# Antibody Fv mutants against a Verrucomicrobiota PBP domain-containing protein

The target, a PBP domain-containing protein from Verrucomicrobiota (possibly a single domain of it): MSTASAAPVLIGNSSLDGVSLSDSDIQAVLLGKNVSLGGKRVVIVVAKASDGQEAFLKSKIGKTGSQFNNHWRKLFMTGGGVAPTQVAAESDVVSVVAATSGAIGIVDDSLVGGLPVVGK

The starting Fv, numbered sequentially along each chain: VH: QVQLQQSGAELVRPGASVTLSCKASGYDFTKLVIHWVKQTPVHGLEWIGTIFTFDDEIAYNQKFKGKAILTAGKSSSTAYMELRSLTSEDSAVYYCTGRDFGRAYWGQGTLVTVSA VL: DVVMTQTPLSLPVSLGDQASISCRSSQSLLGSNGTDGLHWYLQKPGQSPNLLIYKASNRASGVPDRFSGSGSGTDFTLKISRVEAEDLGVYFCSQILKRTLTFGGGTKLEIK

The two are predicted to dock like this:
């Protein structure tokens, strides 16, 4: 059994320690309906390509990565948010989330390190 | 390299219609939000409308409803704007501009001259 | 609708000067999600406009550090720390609120 196919999680910056999101909270945050989390402005960090991220998005919000990006393009162009920060790989997601107050990102659970897991 | 290539200058009579085109190359057309903008010396830059290429939703400036009709051909990577019932007030340079988050691309502009 | 007012209309400078351009909106551009839908463009002579700053303070790709945007709500400022010859042209602010895009009247940055 491959752990890579089954284990994407939503990690957060250490400023979000103790935060635990329901599925509806995860949807609201990822779709820009909630912009604050634990008293911090949410910063969404996404990898350009990640199978785990694709699976997580499909499971939680019913969108492909392409549909997720199109949702944010429309929201961004109509004044509705700060676009997700795009990075090259999941390891870059970890780095940016670790460095950015209020940041969240989707990574395989093997990459979490010491960062809070705020959603599954 | 990304380009928005607009159709050539138009000289048209009052009361006629004209269709301007804006072809995208070097970028995925369906990732662009396309705005159309009118420029005159008197009014500066005026937004006409927007087409969201990925779902064909359109938003118009109320001032240009009925004057402008926006469409897009995804397979041809081309946005279109029809200007109807032309008057001398419609003489301008018209731009298409494409946005993808922090990137913006502008066409070279199309001069439309309405001559009585 | 939203009215965008730019000042000054003309800004004569010497090369190397700091320049400051104001954009005032008739309505708050601060969205419920905490971002401002205010953008800055430069149109150089004979060219199409080019994006400089988006969402009030974010430099577009390839825009030098000497350009900075600030402000929130109704009052916004574009600053150029040291004007270079390539910076000359007309600067426009623009806004998007509820799918409406509006431009300011422009500020011409020119040599004294």
């Amino acid at each position: 059994m491959s752990t890579a196919s089954a284990a994407p999680v939503l990690i957060g910056n250490s400023s979000l320690d103790g935060v635990s999101l329901s599925d509806s909270d995860i949807q609201a945050v990822l779709l820009g309906k909630n912009v604050s989390l634990g008293g911090k402005r949410v910063v969404i960090v996404v990898a350009k390509a990640s199978d785990g991220q694709e699976a997580f998005l499909k499971s939680k919000i019913g969108k492909t990565g392409s549909q997720f990006n199109n949702h944010w393009r429309k929201l961004f162009m109509t004044g509705g948010g700060v676009a997700p920060t795009q990075v090259a790989a999941e390891s870059d997601v970890v780095s940016v989330v670790a460095a950015t107050s209020g940041a969240i990102g989707i990574v395989d659970d093997s990459l979490v390190g010491g960062l809070p897991v705020v959603g599954k | 390299q990304v380009q928005l290539q607009q159709s050539g200058a138009e000289l048209v009579r009052p009361g006629a219609s004209v269709t301007l085109s804006c072809k995208a190359s070097g970028y995925d057309f369906t990732k662009l939000v396309i705005h159309w903008v009118k420029q005159t010396p008197v009014h500066g830059l005026e937004w006409i409308g927007t087409i969201f290429t990925f779902d064909d939703e359109i938003a118009y400036n109320q001032k240009f409803k009925g004057k402008a009709i926006l469409t897009a051909g995804k397979s041809s990577s081309t946005a279109y704007m029809e200007l109807r019932s032309l008057t001398s007030e419609d003489s301008a340079v018209y731009y298409c501009t494409g946005r993808d988050f922090g990137r913006a691309y502008w066409g070279q502009g199309t001069l439309v001259t309405v001559s009585a | 609708d939203v009215v965008m007012t730019q000042t000054p209309l003309s800004l004569p400078v010497s090369l190397g000067d700091q320049a400051s351009i104001s954009c005032r909106s008739s309505q708050s551009l601060l969205g419920s999600n905490g971002t401002d839908g205010l953008h800055w463009y430069l149109q150089k002579p004979g060219q199409s406009p080019n994006l400089l700053i988006y969402k009030a303070s974010n430099r577009a790709s390839g825009v030098p550090d000497r350009f900075s945007g600030s402000g929130s709500g109704t009052d916004f400022t574009l600053k150029i720390s040291r004007v270079e010859a390539e910076d000359l042209g007309v600067y426009f602010c623009s806004q998007i609120l509820k799918r409406t895009l509006t431009f300011g009247g422009g500020t011409k940055l020119e040599i004294k």

All structures and binding outcomes here are computational predictions, not measurements.

## Aromatic residues of the heavy chain

With heavy-chain F101R, in CDR-H3, predicted binding is weaker than for the starting design, which remains the incumbent. F101 rests against W72, R73, F76 and A83 of the target. The mutant cannot be placed reliably, so its contacts are unknown. Plausibly, a flexible cation is a poor substitute for a ring in a largely nonpolar site that already includes the target's R73.

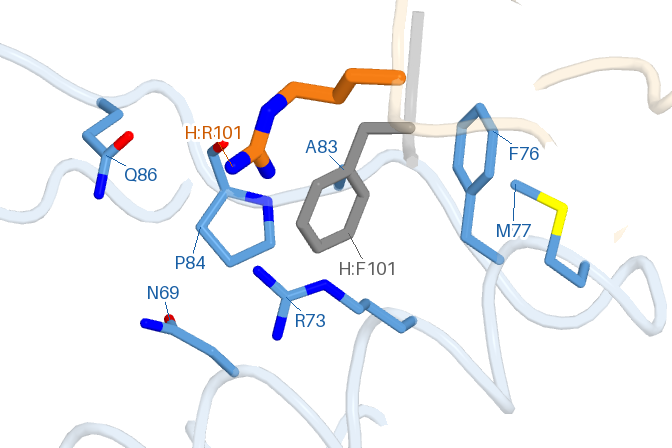
Heavy-chain F101R, laid onto the earlier design's pose near target R73, F76 and A83, with the old side chain gray, the new one orange and target residues blue. Only one of the repeated predictions is pictured each time, with dashes for its possible hydrogen bonds; some don't hold up in repeat predictions, and the text doesn't count them.

Heavy-chain F52Y, in CDR-H2, is predicted to bind worse and is dropped. F52 lies against the target's K74, while the tyrosine mutant yields no dependable pose. The only addition is a hydroxyl, which may lack room or a hydrogen-bond partner here.

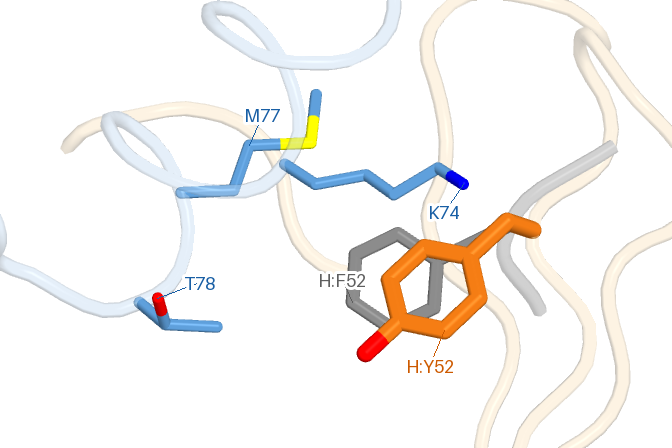
Heavy-chain F52Y beside target K74, M77 and T78.

The modelled interaction gets stronger with heavy-chain F54W, also in CDR-H2, and this mutant becomes the incumbent. Tryptophan meets the same target residues as phenylalanine: N70, R73 and K74. Its broader ring probably covers the long arginine and lysine side chains more fully, a pairing that often suits aromatics. The gain comes even though light-chain Y54 loses contact with the target's F76.

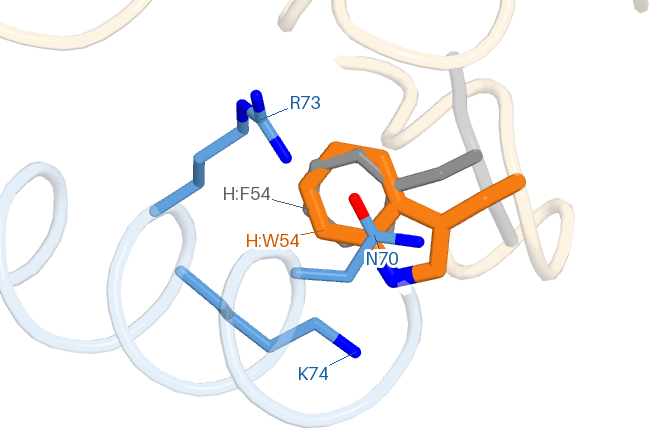
Heavy-chain F54W against target N70, R73 and K74.

## CDR-L1 and CDR-H3

Light-chain S32K, in CDR-L1, makes predicted binding stronger and is carried forward. The serine only grazes the target's R41. Lysine hydrogen-bonds to the backbone of target G32 and rests on V35, which light-chain N33 now contacts as well. Reach is the likely advantage: a long side chain can lie along the valine and still bring a donor to the target's loop.

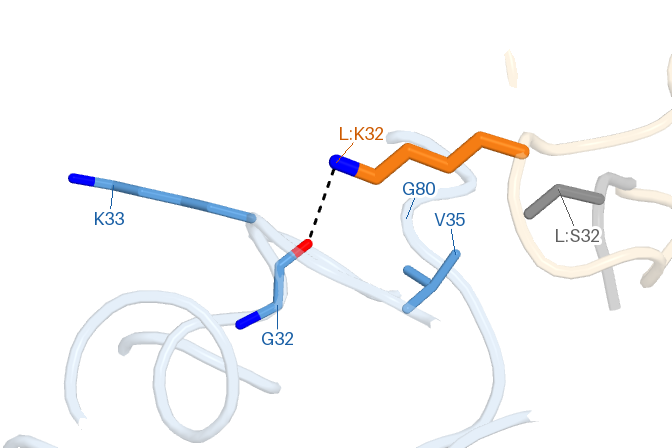
Light-chain S32K with target G32, K33, V35 and G80.

Heavy-chain F101I is predicted to bind far worse than the incumbent, so phenylalanine stays. As with arginine, no trustworthy pose replaces the original fit against target W72, R73, F76 and A83. Hydrophobicity alone is evidently insufficient, perhaps because a short, branched side chain cannot span the surface that a flat ring covers.

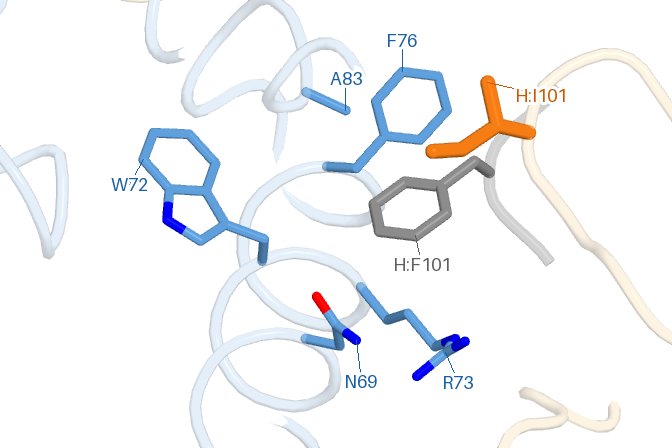
Heavy-chain F101I, laid onto the earlier design's pose near target W72, R73, F76 and A83.

## Around the target's F76 and M77

Predicted binding is stronger with light-chain K55Y, in CDR-L2, which joins the incumbent. Lysine contacts the target's F76 and hydrogen-bonds to its backbone. Tyrosine does both, adds hydrogen bonds to the backbone of G80 and G81, and lies against G79, G81 and V82. Glycines leave their backbone exposed, which may suit a flat ring with a polar tip. Meanwhile, heavy-chain D100 stops packing against target R73, and light-chain N33 against target G81.

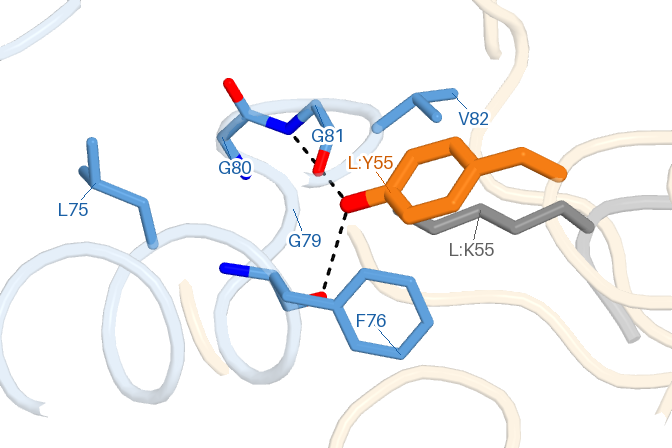
Light-chain K55Y beside target F76, G79, G80, G81 and V82.

The modelled interaction gets much weaker with heavy-chain R99L, in CDR-H3, and the mutation is discarded. Arginine leans on the target's M77, whereas leucine touches both M77 and F76. On paper this is a good nonpolar match, and the contacts do not explain the loss.

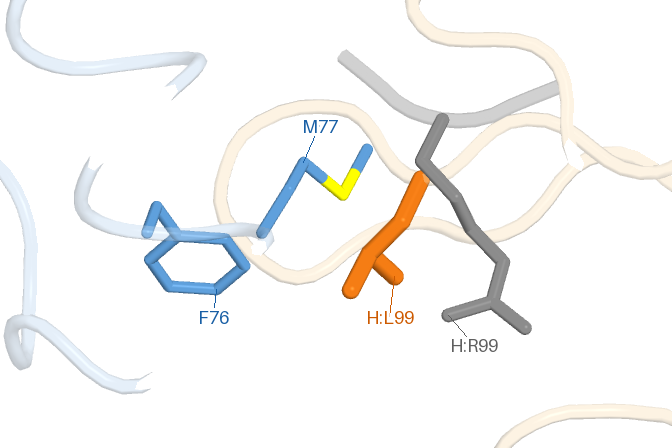
Heavy-chain R99L next to target F76 and M77.

Heavy-chain R99V together with light-chain G34H leaves predicted binding about the same, and the incumbent stands. Valine keeps the contact with target M77. In CDR-L1, where the incumbent's glycine has no consistent contact, H34 uses its backbone to hydrogen-bond to target R41. The two mutations could each be neutral or could offset one another.

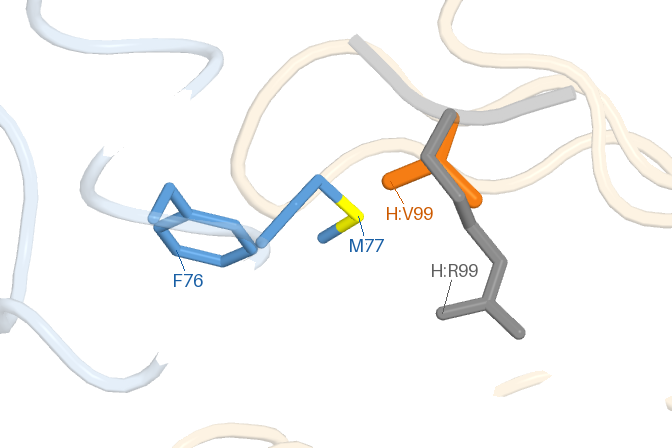
Heavy-chain R99V next to target F76 and M77.

The mutant combining heavy-chain R99W and light-chain Y55K is predicted to bind better and takes over as the incumbent. Heavy-chain W99 rests on the target's F76, where arginine rested on M77. The restored light-chain K55 keeps its packing and hydrogen bond with F76 but gives up tyrosine's contacts along G79 to V82. Elsewhere, light-chain K32 gains packing against target V35, and light-chain R99 loses it against T78.

This mutant differs only by heavy-chain R99W from the incumbent that preceded light-chain K55Y, and it is predicted to surpass both earlier designs. That points to the tryptophan as a real contributor, possibly through ring-to-ring contact that leucine and valine cannot offer. Whether reverting light-chain Y55 helps or costs anything remains open.

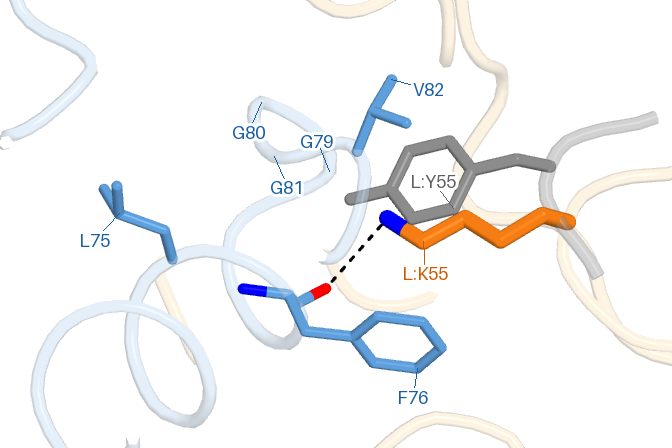
Light-chain Y55K beside target F76 and the G79 to V82 loop.

## The light chain along the target's loops

Light-chain N33G, G37N and I96T together make the modelled interaction stronger, and all are kept. N33 contacts target V35 and G81 and hydrogen-bonds to the backbone of G80; glycine retains only the bond from its own backbone to R41. N37 just brushes target F76 and G79, where glycine had no consistent partner. In CDR-L3, T96 preserves isoleucine's contact with target M77 and adds a hydrogen bond to its backbone.

Light-chain K32 also settles against target G80, and new backbone-to-backbone hydrogen bonds link light-chain K32 to target G79 and light-chain K98 to target T78. The loops may be fitting together more closely, but no single mutation can take the credit.

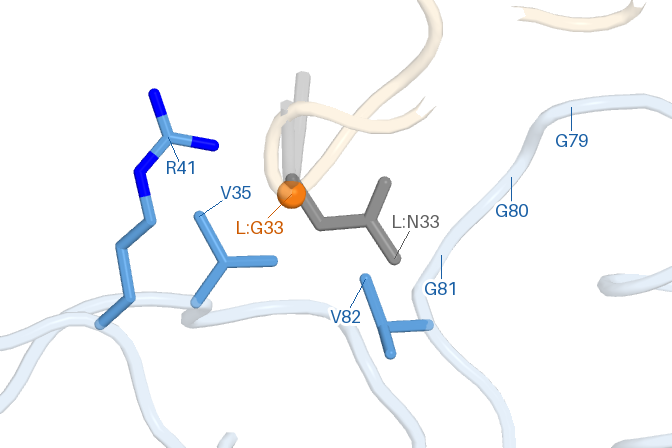
Light-chain N33G near target V35, R41, G80 and G81.

Predicted binding is essentially unchanged by light-chain R99N, in CDR-L3, so it is not adopted. The arginine rests on target T78 but sits near the like-charged K74. Asparagine removes that charge and hardly reaches T78. Lost packing may cancel the relief from repulsion, or neither may matter much.

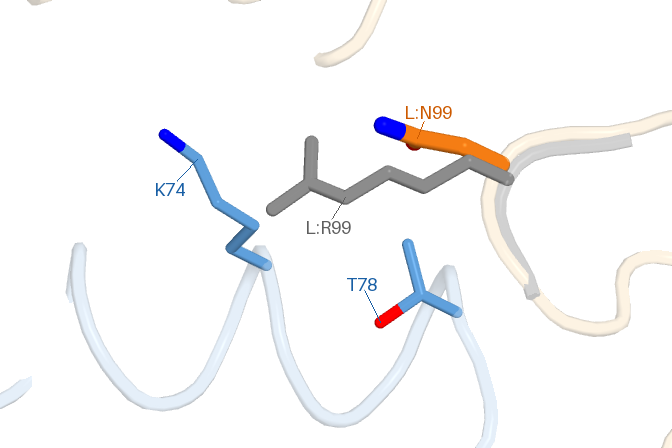
Light-chain R99N near target K74 and T78.

Light-chain K32R is predicted to bind about as well as the incumbent, which keeps its lysine. Both residues hydrogen-bond to the backbone of target G32 and K33, lie against V35 and G80, and pair backbones with G79. Arginine adds a hydrogen bond to the G80 backbone but loses packing on K33. Either long, positively charged donor seems to serve.

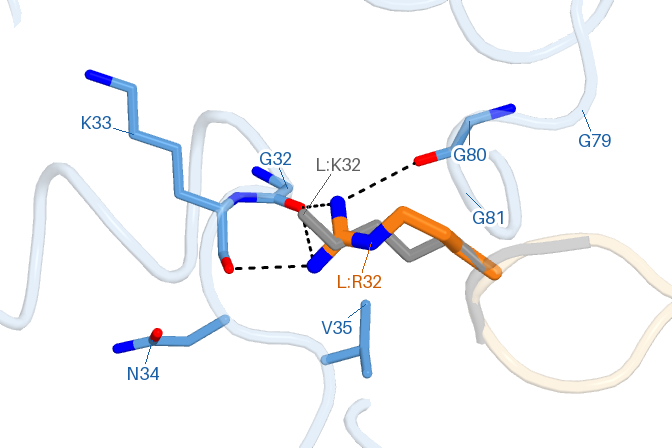
Light-chain K32R among target G32, K33, V35, G79 and G80.

## The target's W72 to M77 helical face

With heavy-chain F101W, the modelled interaction gets weaker, and the incumbent is retained. Tryptophan reaches the same target residues, W72, R73, F76 and A83. However, the backbone of heavy-chain K31 loses its hydrogen bond to R73, and heavy-chain W99 loses contact with F76. The larger ring appears to fit at its neighbours' expense.

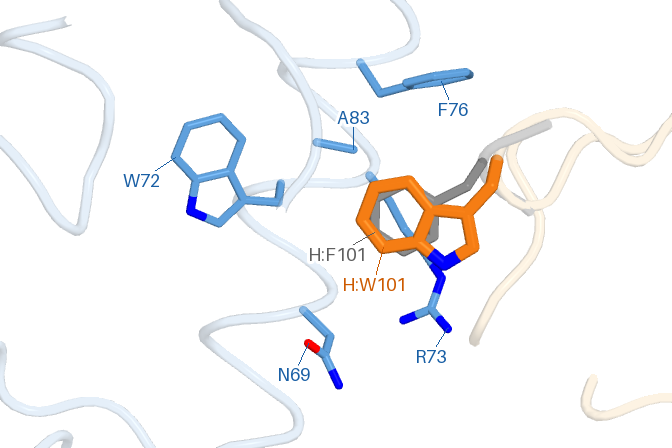
Heavy-chain F101W against target W72, R73, F76 and A83.

A mutant carrying heavy-chain H35M, heavy-chain F101Y and light-chain K32Q is predicted to bind worse and is set aside. In CDR-H1, M35 touches target M77 just as histidine does. Y101 keeps phenylalanine's contacts and adds a hydrogen bond to the backbone of target N69. Q32 holds on to target V35 alone, losing the bonds to G32, K33 and G79 and the packing on K33 and G80. That loss is a plausible cause, though the mutations are not separated and tyrosine cannot be judged by itself.

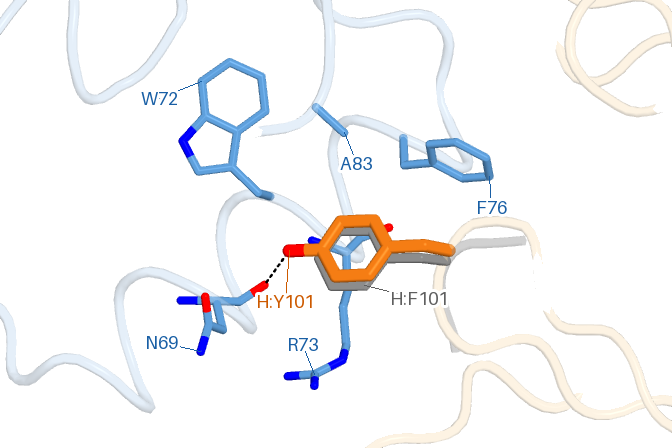
Heavy-chain F101Y with target N69, W72, R73, F76 and A83.

Predicted binding is weaker for light-chain Y54M, a framework mutation, and it is not kept. Tyrosine contacts the target's F76 in the incumbent, and so does methionine in the mutant. Yet heavy-chain W99 loses F76, and the backbone bond between light-chain K98 and target T78 disappears. The rigid tyrosine ring may help hold the surrounding interface in register.

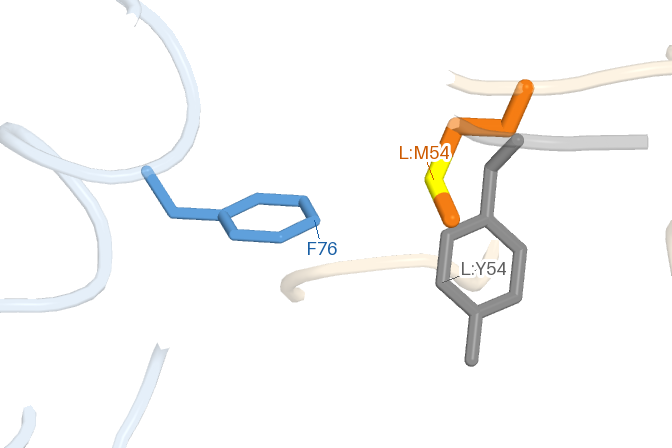
Light-chain Y54M against target F76.

## The complex as a whole

The best design carries heavy-chain F54W and R99W with light-chain S32K, N33G, G37N and I96T. It is predicted to bind far better than the starting Fv, with a confidently modelled interface.

Its sequence: VH: QVQLQQSGAELVRPGASVTLSCKASGYDFTKLVIHWVKQTPVHGLEWIGTIFTWDDEIAYNQKFKGKAILTAGKSSSTAYMELRSLTSEDSAVYYCTGWDFGRAYWGQGTLVTVSA VL: DVVMTQTPLSLPVSLGDQASISCRSSQSLLGKGGTDNLHWYLQKPGQSPNLLIYKASNRASGVPDRFSGSGSGTDFTLKISRVEAEDLGVYFCSQTLKRTLTFGGGTKLEIK

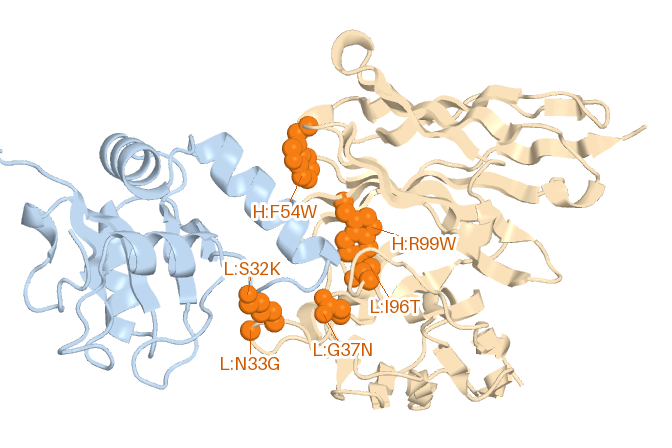
The whole final complex, with the target pale blue, the binder pale orange and side chains that differ from the start shown as orange spheres.

## What the target wants from a binder

On the target's helical face, the predictions favor aromatic side chains matched to each site. Phenylalanine at heavy-chain 101 covers W72, R73, F76 and A83, and phenylalanine at heavy-chain 52 meets K74. Tryptophan suits heavy-chain 54, over N70, R73 and K74, and heavy-chain 99, which touches both F76 and M77 in the final model. Light-chain Y54 also supports F76. Heavy-chain D55 and E57 form salt bridges with target K74, and heavy-chain D100 with R73, although these acidic residues are never varied.

Along the target's loops, the predictions favor hydrogen bonds to exposed backbone. Light-chain 32 does best with lysine or arginine. Light-chain 55 reaches the F76 backbone with lysine or tyrosine, the latter preferred while heavy-chain 99 is arginine. Light-chain G33, N37 and T96 are supported only as a set, and light-chain 99 tolerates asparagine.

The predictions argue against arginine, isoleucine or tryptophan at heavy-chain 101, tyrosine at heavy-chain 52, leucine at heavy-chain 99 and methionine at light-chain 54. A mutation that keeps or extends its own contacts can still weaken predicted binding, so its neighbours' contacts deserve equal attention.